Target, antibiotic biosynthesis monooxygenase from the Bacteroidota/Chlorobiota group: MLTRIVKMTFKEDKLEDFRRIFERSIDKIRSFEGCTYVELSRDTHRKNVYFTYSKWTSEEMLNAYRNSKMFRSTWSEVKKLFAEPPEAHSLYTVHSSEEKVKV

Starting binder: SLSEEEDDAIMALLVLMVMHFGVGPESFSEDELKRMARFFKKNDLFDEFEKNGFTKLVEVLREKLKEQ

Predicted starting complex, target first:
Amino acid sequence: MLTRIVKMTFKEDKLEDFRRIFERSIDKIRSFEGCTYVELSRDTHRKNVYFTYSKWTSEEMLNAYRNSKMFRSTWSEVKKLFAEPPEAHSLYTVHSSEEKVKV
Amino acid sequence: SLSEEEDDAIMALLVLMVMHFGVGPESFSEDELKRMARFFKKNDLFDEFEKNGFTKLVEVLREKLKEQ
Repeated sequence: MLTRIVKMTFKEDKLEDFRRIFERSIDKIRSFEGCTYVELSRDTHRKNVYFTYSKWTSEEMLNAYRNSKMFRSTWSEVKKLFAEPPEAHSLYTVHSSEEKVKV
Repeated sequence: SLSEEEDDAIMALLVLMVMHFGVGPESFSEDELKRMARFFKKNDLFDEFEKNGFTKLVEVLREKLKEQ
């Protein structure tokens, strides 16, 4: 199981458009094959900074996705919205704890 | 002029939501679907998305192109 974290820093003059896109209420159906979990988060202080956190069955499946025409074509256009180069890390879990958060 | 380039980038962001979060065509307005269909045609994405199991989306977007 591989963890992928991507930090995206968007241009602030585009914030309204992509914030509306990211925060709309939607019914999720499924992720790309090999992606078993995905989460989108926003920095608490920097409103134009977003993180994707995803889990993949293997690095091979992540690389197949990232090298696909559909990803590369899409990403090349999305990058035009960034104020800074994106930062990405592929990680293996060393330790984890299971928590049930009660509100 | 800049609005067209911005539109492509915004459509690409919507497509990224499809790929990463499994957002279906039901989550988009008719205007968004028409613009996304144009983006798919411009970037030759129909066959690639169909091969990767996005059959319902591809069907909807092809229909929007016909309505042109």

All structures, and every gain or loss of binding, were computed rather than measured.

## Round 1

L16->G/F21->L, placed in the starting binder, shifted predicted binding sharply downward. In the first helix, L16 had rested against target T74, W75 and V78, and F21 against target V38, E39 and L40. The variant could not be placed reliably, possibly because both mutations removed hydrophobic bulk and glycine also destabilizes helices.

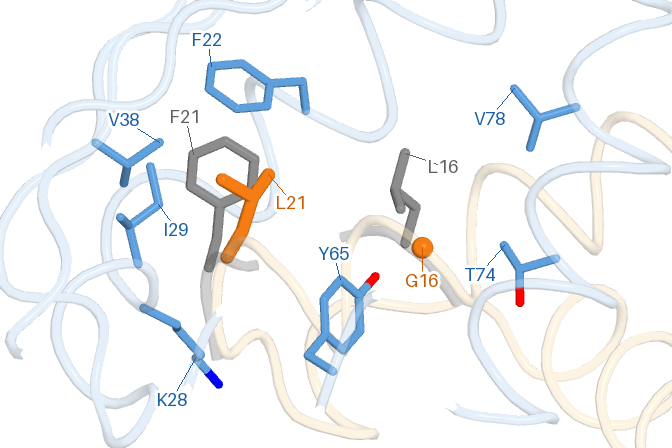
L16->G/F21->L near target V38, T74 and V78, with old side chains gray, new ones orange and target residues blue. Only one of the repeated predictions is pictured each time, with dashes for its possible hydrogen bonds; the text follows the consensus of the predictions, so the two can differ.

## Round 2

Predicted engagement fell steeply with N52->K. At the end of the third helix, N52 had lain against target M70. No dependable binding mode remained; a long, charged lysine may have been a poor neighbor for methionine.

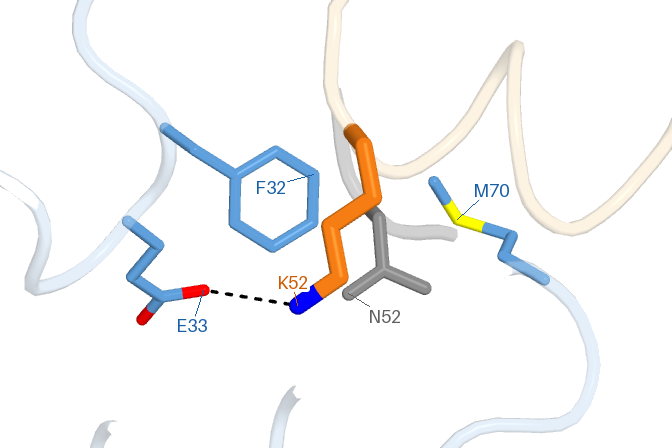
N52->K with target F32, E33 and M70.

## Round 3

Under F21->Y/F39->Y, the modelled interaction was strongly disfavored. F21 had met the target's V38–L40 strand, and F39, in the second helix, target E77. The variant's position was uncertain. Burying a hydroxyl can be costly, but neither tyrosine was tested alone.

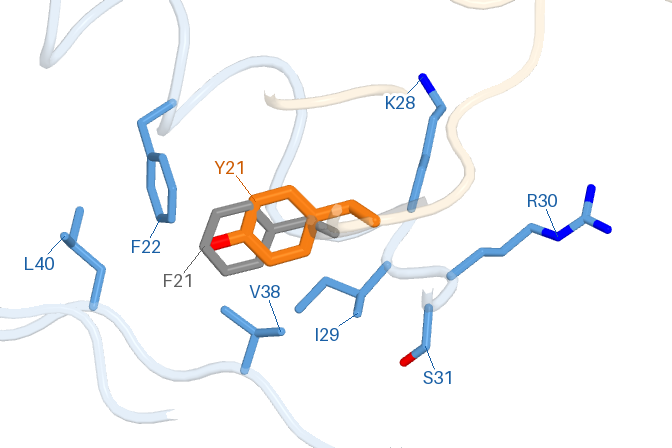
F21->Y with target F22, I29, V38 and L40.

## Round 4

Once F28->D was introduced, the binder was predicted to be much weaker. This loop residue had only grazed target R24, so its contacts did not explain why the complex became unresolved. The ring may have supported the binder's own fold.

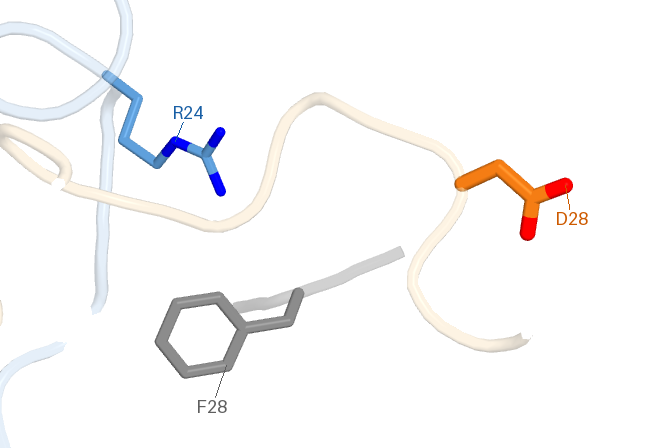
F28->D beside target R24, overlaid on the parent's pose.

## Round 5

D8->S/A9->Q/M19->L was scored as a probable improvement and became the parent. In the first helix, S8 replaced a like-charge approach to target E77 with a hydrogen bond, and Q9 reached target K80 as well as L81. L19 kept target Y65, M70 and T74 but lost F71. Binder I10, L13 and E32 also lost target L81, I21 and R20, respectively. Relief of repulsion plausibly helped, although no mutation was isolated.

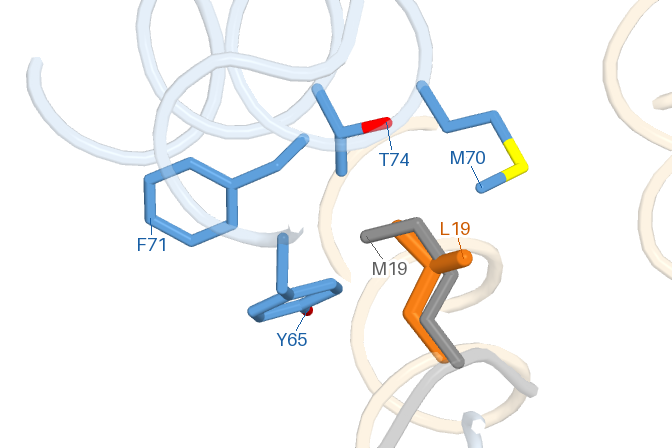
M19->L with target Y65, M70, F71 and T74.

## Round 6

For G53->E, the prediction was much worse binding. G53, in the loop after the third helix, had made marginal contact with target R30. Despite the opportunity for a salt bridge, the variant found no well-defined position.

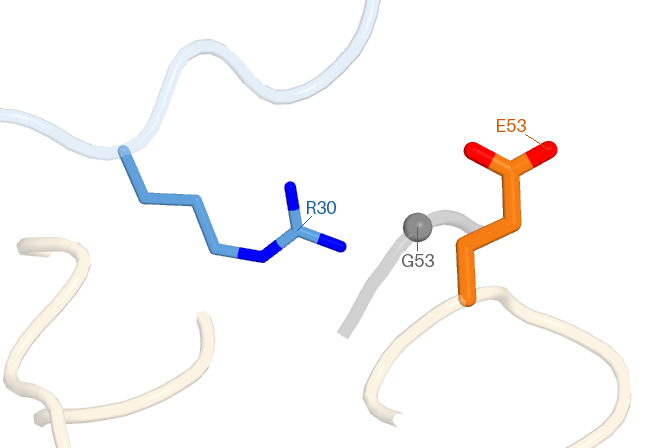
G53->E beside target R30.

## Round 7

G53->Q, placed in the parent, also greatly reduced predicted binding and left the complex unresolved. Because neutral glutamine fared like glutamate, charge was an unlikely cause. The loop may have needed glycine's small size or backbone freedom near target R30.

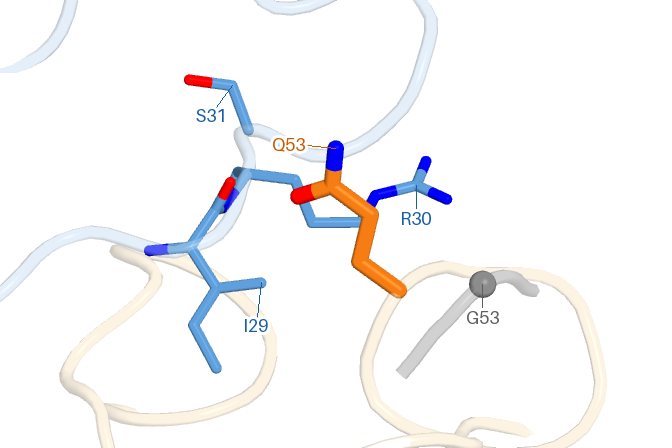
G53->Q with target I29, R30 and S31, overlaid on the parent's pose.

## Round 8

Modelled engagement waned greatly with V15->I/E48->K. V15 had touched target T74, while third-helix E48 had contacted target K69 and M70 and hydrogen-bonded to the K69 backbone. No reliable pose emerged. Lysine beside K69 could have been repelled, though crowding by isoleucine was also possible.

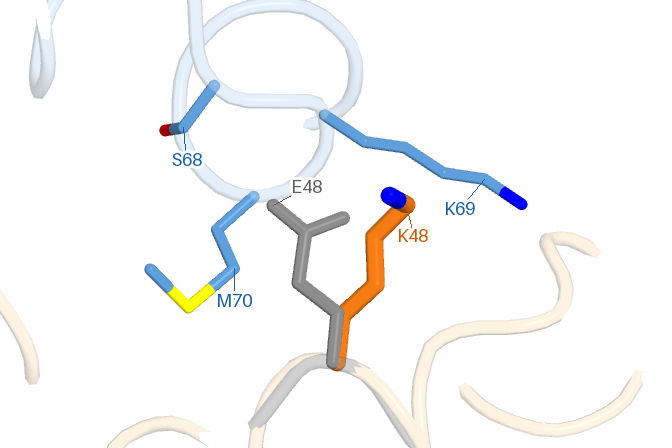
E48->K with target S68, K69 and M70, overlaid on the parent's pose.

## Round 9

Under M17->F/L45->K/K56->T, binding was predicted to be heavily disfavored. M17 had lain against target F22, L45 had skimmed target K69, M70 and S73, and fourth-helix K56 had no consistent partner. The variant's placement was uncertain; a rigid ring at 17 or a positive charge near target K69 could have contributed.

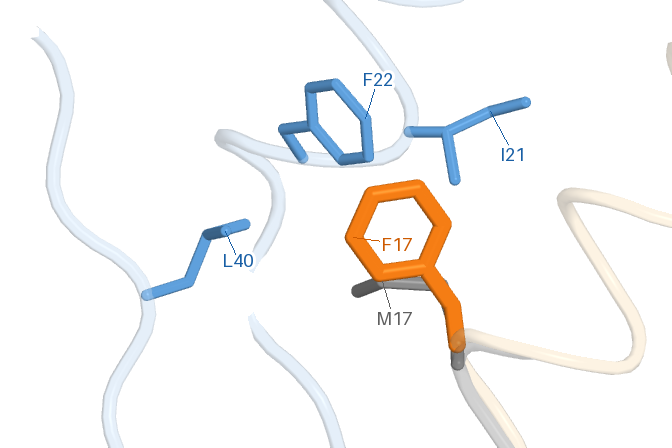
M17->F with target I21, F22 and L40, overlaid on the parent's pose.

## Round 10

With V23->A, the binder became tighter in the prediction, and the mutation was carried forward. In the loop after the first helix, alanine preserved valine's contact with target I26. Binder L13 regained target I21 and added V78, while binder E48 lost its hydrogen bond to the target K69 backbone. The smaller side chain may have let the helix settle more closely.

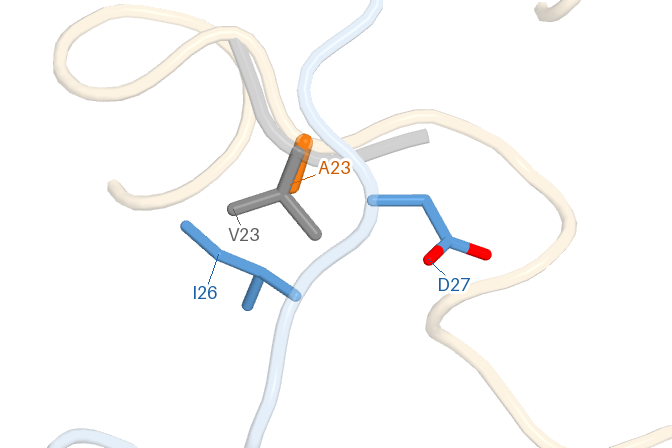
V23->A with target I26 and D27.

## Round 11

L13->M was rated a probable large loss of binding. Leucine had nestled among target F10, F18, I21, F22, V78 and L81, whereas methionine no longer reached I21 or F22. Hydrophobicity alone thus seemed insufficient: branched leucine apparently filled this pocket better than an unbranched chain.

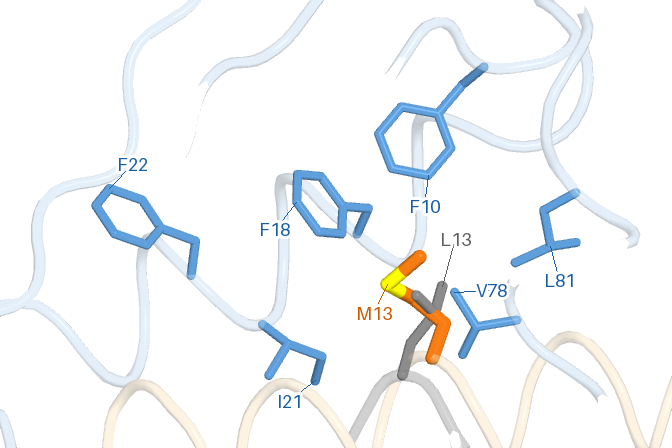
L13->M among target F10, F18, I21, F22, V78 and L81.

## Round 12

The computed verdict on S27->K was far weaker binding. This loop serine had touched target I26 and hydrogen-bonded through its backbone to target R24. Lysine exchanged both for a salt bridge with target D27. Binder F21 gained target S25, but binder L19 and A23 lost target T74 and I26, respectively. An exposed charge pair apparently could not compensate for the disturbed fit.

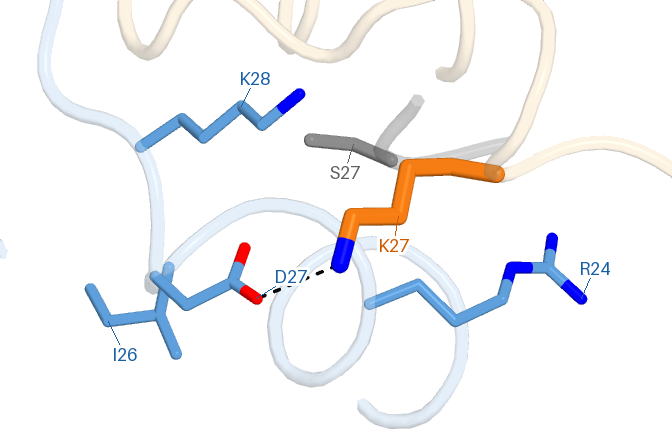
S27->K with target R24, I26, D27 and K28.

## Round 13

L16->I/P25->L, added to the parent, moved predicted binding far downward. L16 had contacted target T74, W75 and V78; loop residue P25 had no lasting partner. The complex became ill-defined, perhaps because isoleucine fitted differently or because the loop lost proline's rigidity.

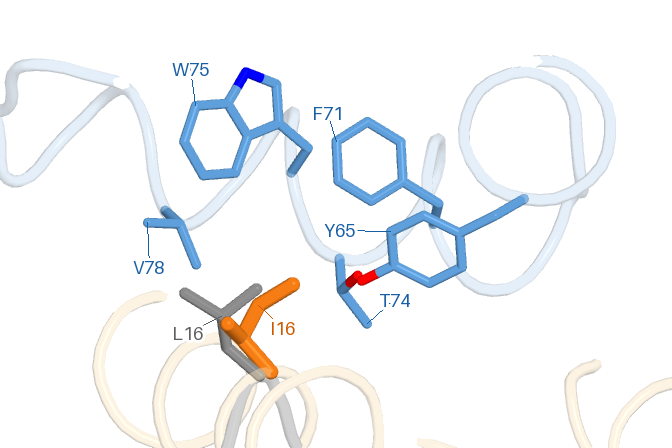
L16->I with target Y65, F71, T74, W75 and V78, among its neighbors.

## Round 14

Computed engagement dropped sharply with L13->W/L19->T/H20->I, and no credible pose was found. Tryptophan may have overfilled the pocket around L13, threonine offered less nonpolar surface to target Y65, M70 and T74, and isoleucine could not reproduce the hydrogen bond from H20 to target Y65. These effects were not separable.

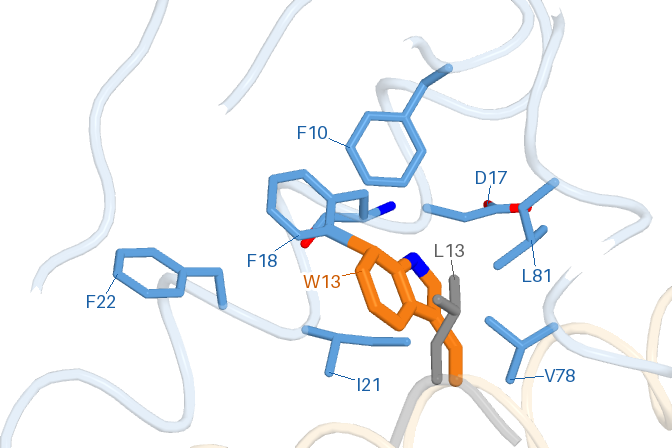
L13->W among target F10, F18, I21, F22, V78 and L81.

## Round 15

Under E6->D/A12->Y/E48->Q, the predicted interaction was greatly disfavored. E6 had formed a salt bridge with target K14, A12 had sat against target E77, and E48 against target K69 and M70. The variant could not be positioned with confidence. Tyrosine may have crowded the interface, while a shortened or neutralized acid may have weakened attraction to the target's lysines.

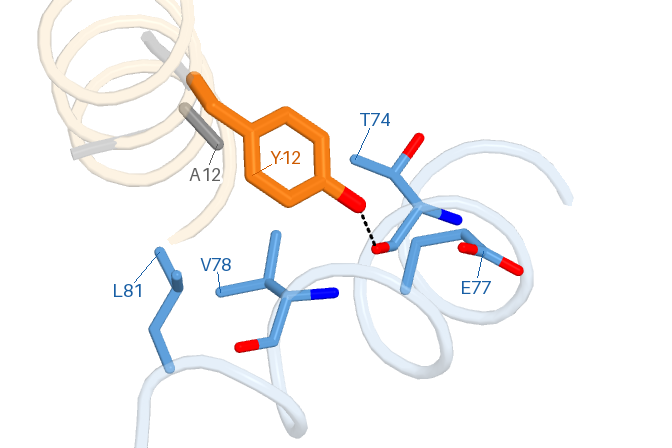
A12->Y with target T74, E77, V78 and L81.

## Round 16

Once D44->Q/F54->W was introduced, modelled binding tightened, and this variant became the parent. Both positions lay in loops. Q44 retained the backbone hydrogen bond to target K69 and replaced a salt bridge to it with another hydrogen bond. F54 had by then rested on target R30, and W54 covered both R30 and I29. The broader ring was a plausible source of the gain, but was not tested alone.

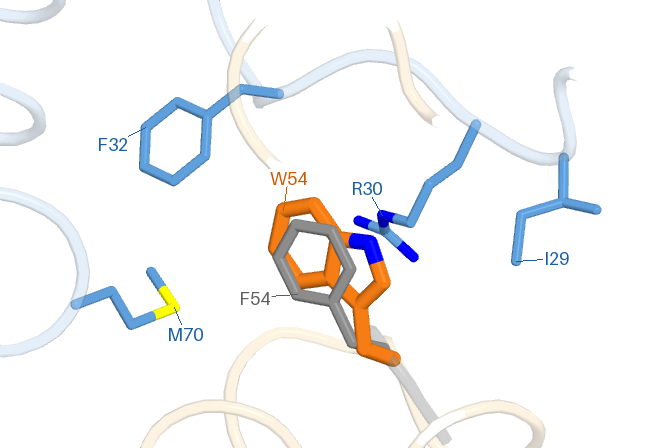
F54->W with target I29, R30, F32 and M70.

## Round 17

Q9->K/L19->I/E26->R was assessed as probably a much worse binder. Q9 had contacted target K80 and L81, L19 target Y65, M70 and T74, and loop residue E26 the like-charged target D27. Although arginine removed that mismatch, the complex was unresolved. Repulsion between binder K9 and target K80, or altered branching at 19, may have outweighed any benefit.

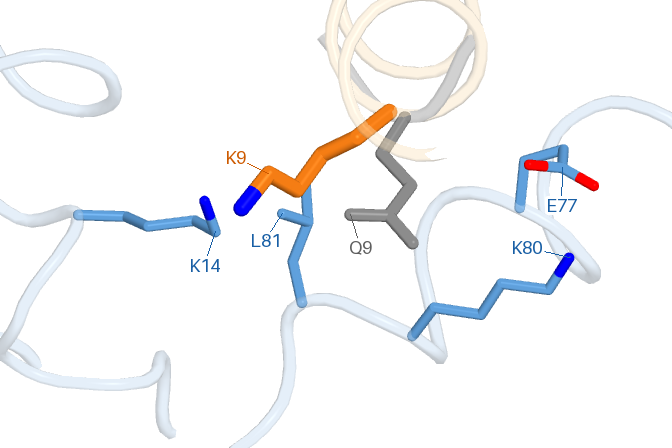
Q9->K with target K14, E77, K80 and L81, overlaid on the parent's pose.

## Final design and target preferences

The best design, from round 16, carried D8->S/A9->Q/M19->L/V23->A/D44->Q/F54->W. It was predicted to bind far better than the start, with a confidently modelled interface.

Final binder: SLSEEEDSQIMALLVLMVLHFGAGPESFSEDELKRMARFFKKNQLFDEFEKNGWTKLVEVLREKLKEQ

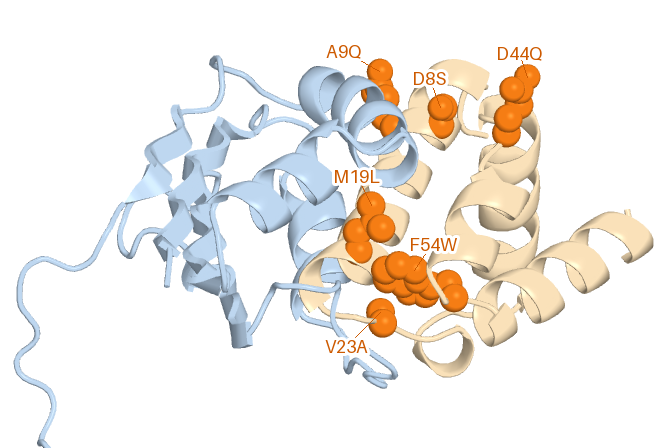
The final complex, with the target pale blue, the binder pale orange and side chains changed from the start as orange spheres.

The predictions favored a closely fitted hydrophobic face on the binder's first helix. The clearest requirement was leucine at 13, in the pocket formed by target F10, F18, I21, F22, V78 and L81. Binder L16, M17, L19 and F21 extended this face, and H20 hydrogen-bonded to target Y65, although these positions were only changed in combinations.

In the binder's loops, the predictions favored compact residues: A23 and S27 beside target I26, and G53 beside target R30. They also favored retaining F28 and N52. Improved combinations placed neutral polar side chains at 8, 9 and 44, facing target E77, K80 and K69, and a large aromatic at 54, over target I29 and R30.

Changes to avoid, by prediction, included methionine at 13, aspartate at 28, lysine at 27 or 52, and glutamate or glutamine at 53. Lysines near target K69 or K80 were also suspect, and a new salt bridge did not make up for lost close contacts.